Target, cell division protein ZapC from Idiomarina loihiensis: MESESHWLWLFNTESGKLSVKLSDTDVFDTPYKPSQLVNIHFNEQMMDIEDATTFQIVSETLEAYPADKMPCAPQNAALNATAWCRFGRPQMPQSWHFQKSDISEWPLERRLCELNSGFDQGLFLILDTDDEFATCLLLSEGMQLSAIKSLRQYHVIKVTLNRLLPATVDLALSAQSNWGQQLA

Starting antibody Fv, with VH and VL each numbered sequentially: VH: QVQLVQSGAEVKKPGASVKLSCKASGYTFTEYYINWVRQAPGKGLEWIARIYPGSGSTYYNEKFKGRATLTADKSTSTAYMQLSSLRSEDTAVYFCARDTPGYWLKGYFDYWGQGTTVTVSS VL: DIVMTQSPSSLSASVGDRVTITCKASQGISSYVAWYQQKPGKAPKALIYSASTLQSGVPDRFTGSGSGTDFTLTISSLQPEDFADYFCQQHNSYPLTFGGGTKVEIK

Backbone model:
């Protein structure tokens, strides 16, 4: 069954809601407001092959983690990530919310990170990186950024690379792998 | 109509440098990575480096770091690779290739230039 | 560096045959494999990316499969125009690396 190849982007100009029509009876709503989006001048639009492939590989990446280590359903994260990759407005960096790390570059294969606000530490999916910045989607249910500000699940923030921390779930898997090599 | 048109064949002596060009058309030059890949006669493909023309950001295969230099000219939509301190084992066809957009799909080359043959001989 | 071990290095087959080419990665690379076709004197042509996604304009007799370390390109019914070299490539991490290639000769 290739349901991703038949999915439709929906945009309701009156409500400002970006959604994915998964079937005749099943619609997934993204949490993004029109002010966060670009290229939304449509009512319905076929999800193209690159969108479908992005959804699939993000889903597979997250499904490789133990379910009890993920704060979200992989499909929901992948739908929101795909929506942002296609329609997300370029972000201004907001690094001041987060404590610095020693990171100056980030390897392509590391798809998860954590950010620490001093109030909370959240798990994020990386949507994009370059030599200077990372665009990160919150996977945790919420994250306090300051005394009065929080970031909601699936919302996106852009930071300099020196705010990124290795994800705890990746460090645990790496340590487990090294242990296995030593014992074999 | 994405097209990458590369400069003509080069014959060089050991120790020289070569600068290859790759002119892009049919898409927004600054929105896609350009990668350089070479193929020695009868051999497989070897990735050299990539550049993001929008920012000038580069990343090099460690084997070529210090010898390869990538640049891009936004006004002419042209990417360049200079390879210095040439040796006979640098004899190869050099390709530029466009990287697909999007972080989760990048590193895949959807369009390739025709290749430039570089021959290094004494 | 991730080593991509491709096999066989060459094969001969008849038109209409099913052809299978494999690549094995030296470590897990999820589904980050691309496949290319290269004819003599020409640049590589993209066939498949992300292990199984067919590039636009590529015939559906080409299929890719696999995840983790083991990947397969299959041509379901070989055609005369499919005579070429085939390469796998991982796009999981830098440096990007290629398999050694498979030469497909048509009998």
């Amino acid at each position: 069954m290739e349901s991703e190849s038949h999915w439709l982007w929906l945009f309701n100009t009156e409500s400002g809601k970006l959604s994915v029509k998964l079937s005749d009876t099943d619609v997934f709503d993204t949490p993004y407001k029109p002010s966060q989006l670009v290229n939304i001048h449509f009512n319905e639009q076929m999800m193209d092959i690159e969108d479908a492939t992005t959804f699939q590989i993000v889903s597979e990446t997250l499904e490789a983690y133990p379910a009890d280590k993920m704060p979200c359903a992989p499909q929901n994260a992948a739908l929101n990530a795909t929506a942002w990759c296609r329609f997300g407005r370029p972000q201004m960096p907001q690094s001041w919310h987060f404590q610095k790390s020693d990171i100056s570059e980030w390897p392509l294969e590391r798809r998860l990170c954590e950010l620490n606000s001093g109030f909370d530490q959240g798990l994020f999916l990386i949507l994009d990186t370059d030599d200077e910045f990372a665009t990160c989607l919150l996977l945790s249910e919420g994250m306090q950024l300051s005394a009065i500000k929080s970031l909601r699940q699936y919302h996106v923030i852009k930071v300099t690379l020196n705010r990124l921390l290795p994800a705890t779930v990746d460090l645990a898997l790496s340590a487990q792998s090294n242990w296995g090599q030593q014992l074999a | 109509q994405v097209q990458l048109v590369q400069s003509g064949a080069e014959v060089k002596k050991p120790g020289a440098s070569v600068k290859l060009s790759c002119k892009a058309s049919g898409y927004t030059f600054t929105e896609y990575y350009i990668n350089w890949v070479r193929q020695a006669p009868g051999k497989g493909l070897e990735w050299i480096a990539r550049i993001y023309p929008g920012s000038g950001s580069t990343y090099y295969n460690e084997k070529f770091k210090g010898r390869a230099t990538l640049t891009a000219d936004k006004s002419t939509s042209t990417a360049y690779m200079q390879l210095s301190s040439l040796r006979s084992e640098d004899t190869a066809v050099y390709f530029c290739a466009r990287d697909t957009p999007g972080y989760w799909l990048k590193g895949y080359f959807d369009y390739w230039g025709q290749g430039t043959t570089v021959t290094v001989s004494s | 560096d991730i080593v991509m071990t491709q096999s066989p290095s060459s094969l001969s087959a008849s038109v209409g045959d099913r052809v299978t080419i494999t690549c094995k990665a030296s470590q897990g690379i999820s589904s980050y494999v691309a496949w290319y076709q290269q004819k003599p004197g020409k640049a590589p042509k993209a066939l498949i990316y992300s292990a199984s996604t067919l590039q636009s304009g590529v015939p559906d007799r080409f299929t890719g499969s696999g995840s983790g370390t083991d990947f397969t390109l299959t041509i379901s019914s070989l055609q005369p125009e499919d005579f070429a070299d085939y390469f796998c490539q991982q796009h999981n991490s830098y440096p990007l690396t290629f398999g050694g290639g498979t030469k497909v000769e048509i009998k």

All structures and outcomes here are computed predictions, with no affinity measurements behind them.

## Variant 1

The edits are alanine in place of VH Gly102, which has no steady contact, and tyrosine in place of VH Leu105, which rests against target Glu50 and Thr53. Predicted binding is probably reduced. The tyrosine hydrogen-bonds to target Thr54 and the Glu50 backbone, but VH Tyr103 and Trp104 lose contacts, suggesting that CDR-H3 shifts.

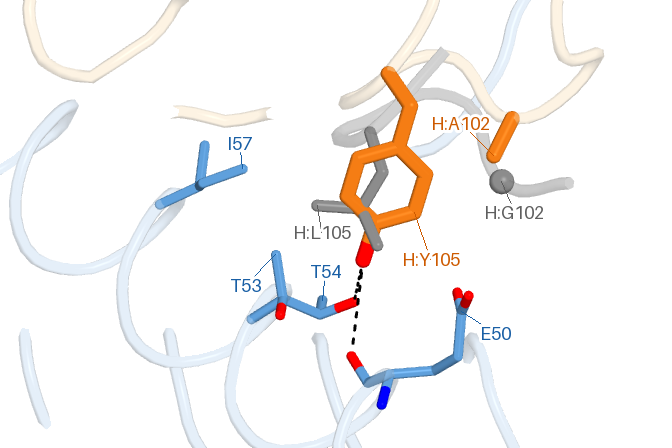
VH Leu105 to tyrosine and Gly102 to alanine (old gray, new orange), with target Glu50, Thr53 and Thr54 (blue). In every panel, a dashed line is a polar contact in that particular model; the text follows the consensus of the predictions, so the two can differ.

## Variant 2

Alanine in place of VH Gly102 comes with tyrosine in place of VL His91, which grazes target Leu108 and Arg111, and arginine in place of VL Ser93, which touches target Glu109. The variant is far inferior by the score. The model finds no reliable binding arrangement, leaving the cause open.

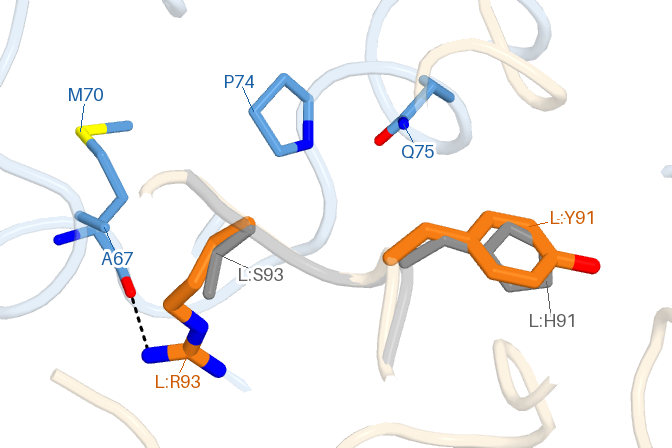
VL Ser93 to arginine and His91 to tyrosine, parent superimposed, with target Ala67, Met70, Pro74 and Gln75.

## Variant 3

Alanine in place of VH Gly102 accompanies tyrosine in place of VH Lys106, which lies against target Leu108. The modelled interaction gets much weaker. The complex is too uncertain for contacts to explain why.

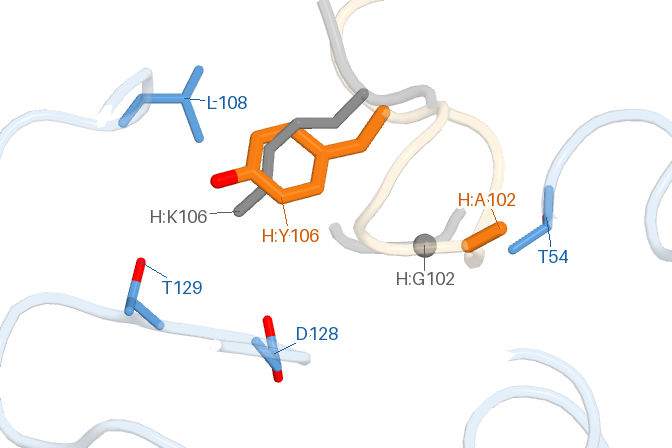
VH Lys106 to tyrosine and Gly102 to alanine, with target Leu108, Asp128 and Thr129.

## Variant 4

Serine goes in place of VH Glu31 and alanine in place of VH Gly102, both lacking steady contacts, with tryptophan in place of VL Tyr94, which touches target Leu108. The result is probably inferior by the score. Tryptophan keeps that contact, while VH Tyr103 loses its hydrogen bond to the target Leu108 backbone, a possible cost.

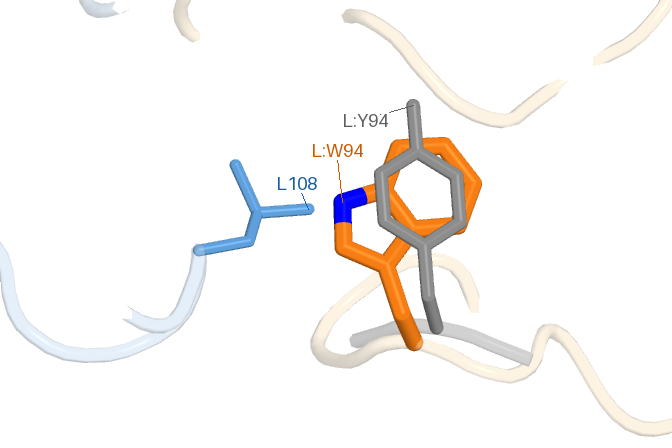
VL Tyr94 to tryptophan, with target Leu108.

## Variant 5

This variant has leucine in place of VH Thr100 and alanine in place of VH Gly102, neither in steady contact. Predicted binding is slightly improved, and it becomes the parent. Neither new residue engages the target, so the effect is presumably indirect. Hydrogen bonds form from VH Lys106 to the target Thr129 backbone and from VL Tyr32 to target Thr61, although VH Tyr103 and Trp104 lose contacts.

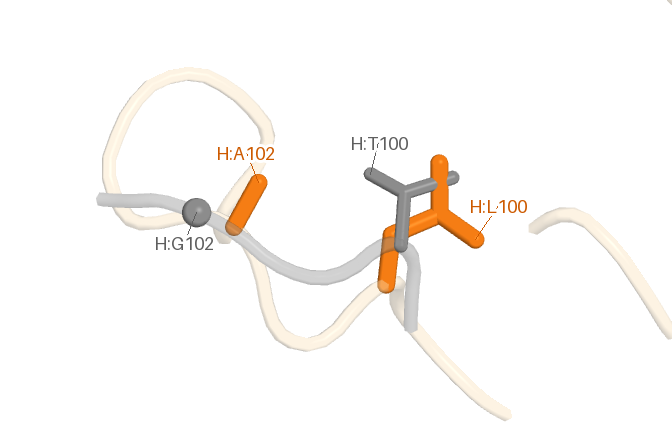
VH Gly102 to alanine and Thr100 to leucine.

## Variant 6

Glutamate in place of VH Asp99 and threonine in place of VH Leu100 alter positions without steady target contacts. The design is much less likely to bind, by the model. No dependable pose emerges. Since the starting design tolerates threonine, the longer glutamate is the likelier cause, perhaps by disturbing CDR-H3.

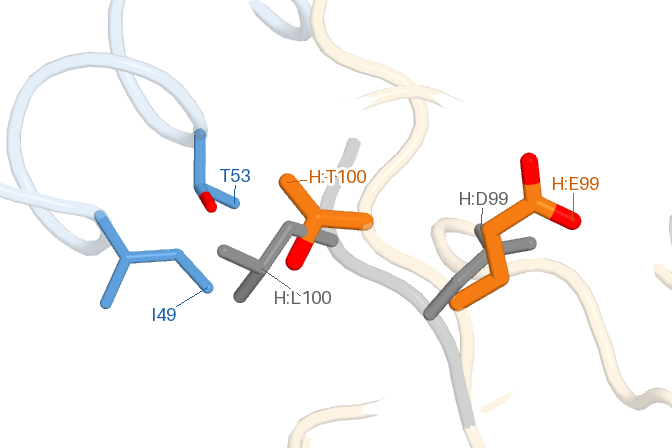
VH Leu100 to threonine and Asp99 to glutamate, parent superimposed, with target Ile49 and Thr53.

## Variant 7

Alanine goes in place of VL Ser50, which brushes target Thr53, Gln56 and Ile57, and tryptophan in place of VL Tyr94, which meets target Leu108. Predicted binding is probably reduced. Both positions keep their partners, and mixed gains and losses elsewhere offer no clear explanation.

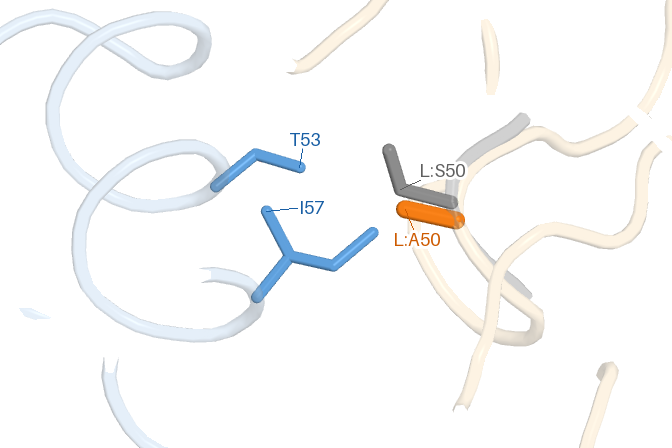
VL Ser50 to alanine, with target Thr53 and Ile57.

## Variant 8

The edits are threonine in place of VH Leu100 and tyrosine in place of VH Pro101, neither steadily touching the target. The modelled interaction gets far weaker. The new residues add no contact, so the loss may reflect a need for proline's rigidity in the loop.

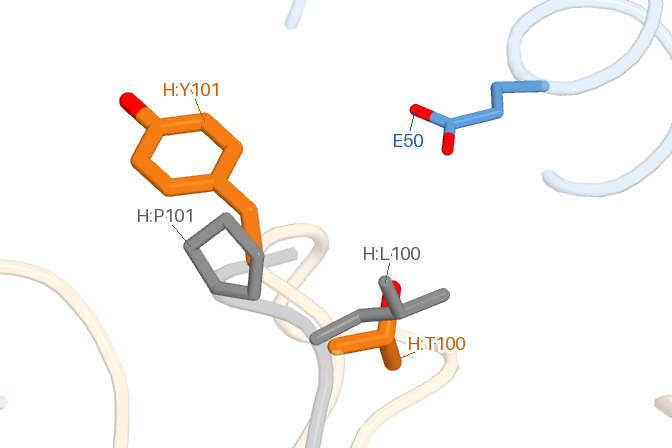
VH Leu100 to threonine and Pro101 to tyrosine, with target Glu50.

## Variant 9

The same non-contacting pair receives arginine in place of VH Leu100 and glycine in place of VH Pro101. Predicted binding is greatly reduced, even though the arginine forms a salt bridge with target Glu50. Proline's removal is again a plausible cause, though it is never tested alone.

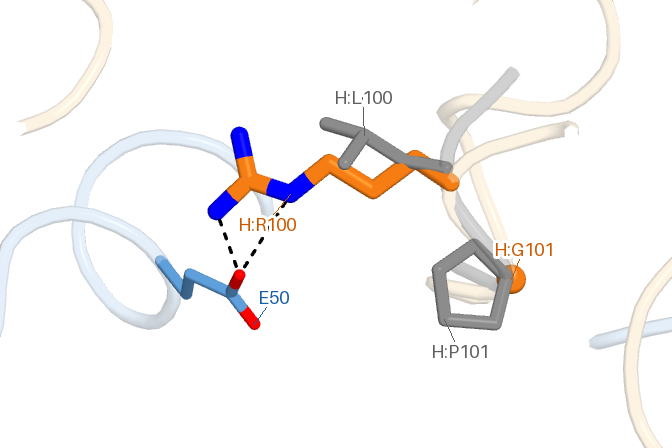
VH Leu100 to arginine and Pro101 to glycine, with target Glu50.

## Variant 10

The only edit is serine in place of VH Leu100, which has no regular target partner. The variant is slightly inferior by the score. Contacts stay the same and do not explain the difference.

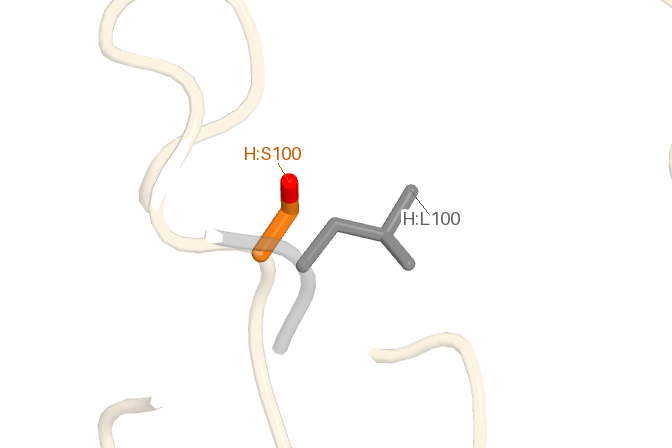
VH Leu100 to serine.

## Variant 11

Threonine goes in place of VH Leu100, arginine in place of VH Ala102 and tyrosine in place of VL Leu96. None of the old residues holds a steady contact. Predicted binding is greatly improved, and all three edits pass into the new parent.

The arginine forms salt bridges with Glu50 and Asp51 on a target helix, while the tyrosine reaches target Leu108. VH Trp104 regains its contact with target Thr61 and its hydrogen bond to the Ile126 backbone. Charge pairing and added nonpolar contact plausibly both help, but their contributions cannot be separated.

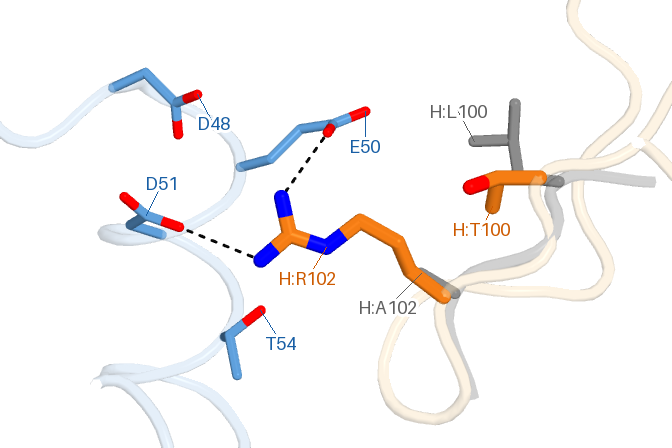
VH Ala102 to arginine and Leu100 to threonine, with target Asp48, Glu50, Asp51 and Thr54.

## Variant 12

Tyrosine goes in place of VH Leu105, which sits against target Glu50 and Thr53. The modelled interaction gets much weaker. The tyrosine retains only the Thr53 contact, and VH Arg102 loses its salt bridge to target Asp51. Together with variant 1, this suggests that the bulky ring fits poorly against the helix.

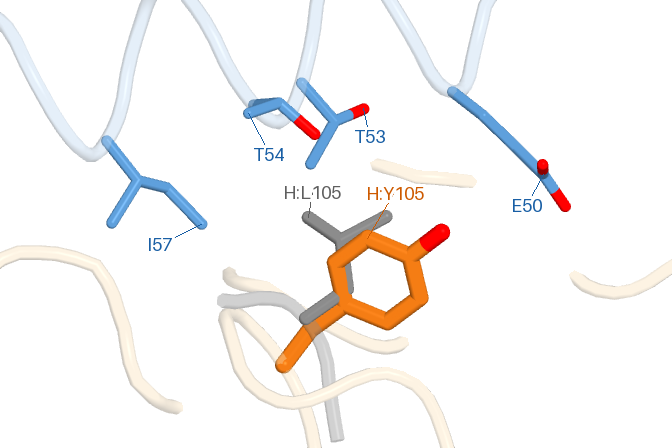
VH Leu105 to tyrosine, with target Glu50, Thr53, Thr54 and Ile57.

## Variant 13

Arginine goes in place of non-contacting VH Thr100, alanine in place of VH Arg102, which pairs with target Glu50 and Asp51, and leucine in place of VL Tyr96, which touches target Leu108. The variant is far inferior by the score. VH Arg100 reaches target Glu50 but not Asp51, and the alanine and leucine make no steady contact. Relocating the charge apparently cannot cover these losses.

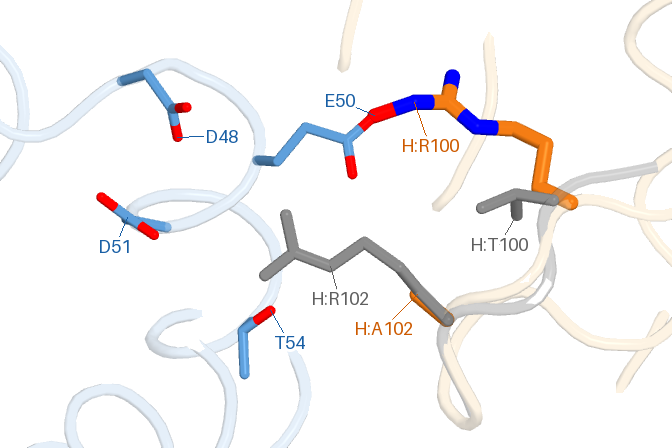
VH Arg102 to alanine and Thr100 to arginine, with target Glu50 and Asp51.

## Variant 14

Glutamine is put in place of VL Lys24, which lies outside the interface. Predicted binding is essentially unchanged, and the parent stays. Glutamine does not engage the target either, which probably explains the indifference.

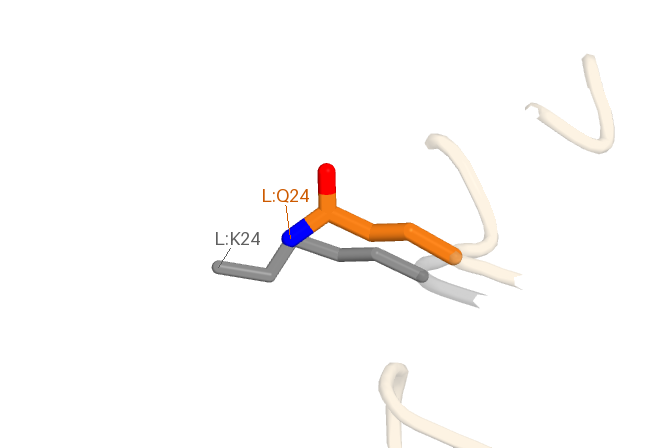
VL Lys24 to glutamine.

## Variant 15

Arginine goes in place of non-contacting VH Ser55, tyrosine in place of VH Ser57, which hydrogen-bonds to target Asp131, and arginine in place of VH Lys106, which now only skims target Leu108 and Thr129. The modelled interaction gets slightly stronger, and the edits are kept.

VH Arg55 forms a salt bridge with target Glu132, and VH Tyr57 lies along target Asp130 to Glu132, hydrogen-bonding to the last. VH Arg106 pairs with target Asp128 and bonds to the Thr129 backbone, while the unedited VH Arg50 pairs with target Asp131. Positive charge seems to suit this acidic stretch, though no edit is isolated.

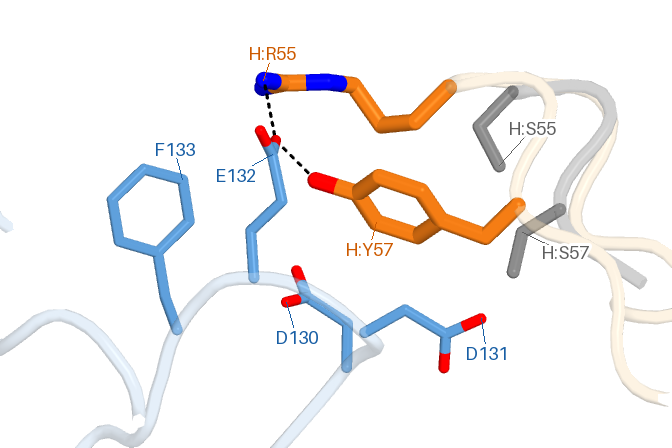
VH Ser57 to tyrosine and Ser55 to arginine, with target Asp130, Asp131, Glu132 and Phe133.

## What the predictions favor

Variant 15 is the best design, far superior to the start by the score, with a confidently modelled interface. It carries new residues VH Arg55, Tyr57, Arg102 and Arg106 and VL Tyr96: VH: QVQLVQSGAEVKKPGASVKLSCKASGYTFTEYYINWVRQAPGKGLEWIARIYPGRGYTYYNEKFKGRATLTADKSTSTAYMQLSSLRSEDTAVYFCARDTPRYWLRGYFDYWGQGTTVTVSS VL: DIVMTQSPSSLSASVGDRVTITCKASQGISSYVAWYQQKPGKAPKALIYSASTLQSGVPDRFTGSGSGTDFTLTISSLQPEDFADYFCQQHNSYPYTFGGGTKVEIK

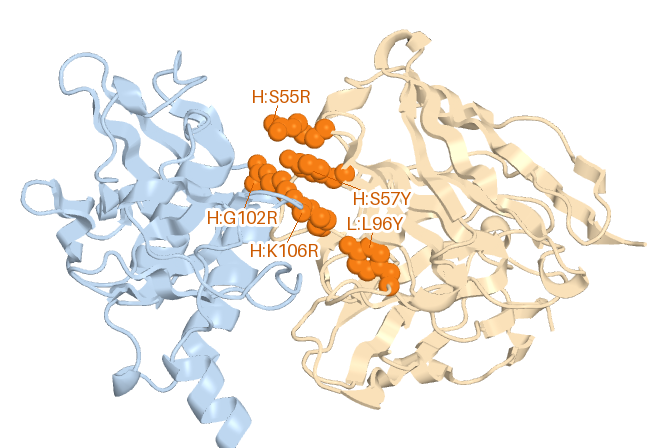
The final complex, with target pale blue, binder pale orange and side chains that differ from the start as orange spheres.

The predictions favor an aromatic core, never edited here: VH Tyr103 against target Leu108, Arg111 and Ile126 to Thr129, and VH Trp104 against the largely hydrophobic patch around target Ile57, Val58 and Leu125. VL tyrosines support it, at 32 against target Ile57 and Arg111, and at 94 and 96 against target Leu108.

Around this core, they favor arginine at VH 102 for target Glu50 and Asp51, and more modestly arginines at VH 55 and 106 with tyrosine at VH 57 for target Asp128 to Glu132. They favor leucine over tyrosine at VH 105. On the weaker evidence of combined edits, they also discourage replacing VH Asp99 or Pro101, which may shape the loop, or putting tryptophan at VL 94.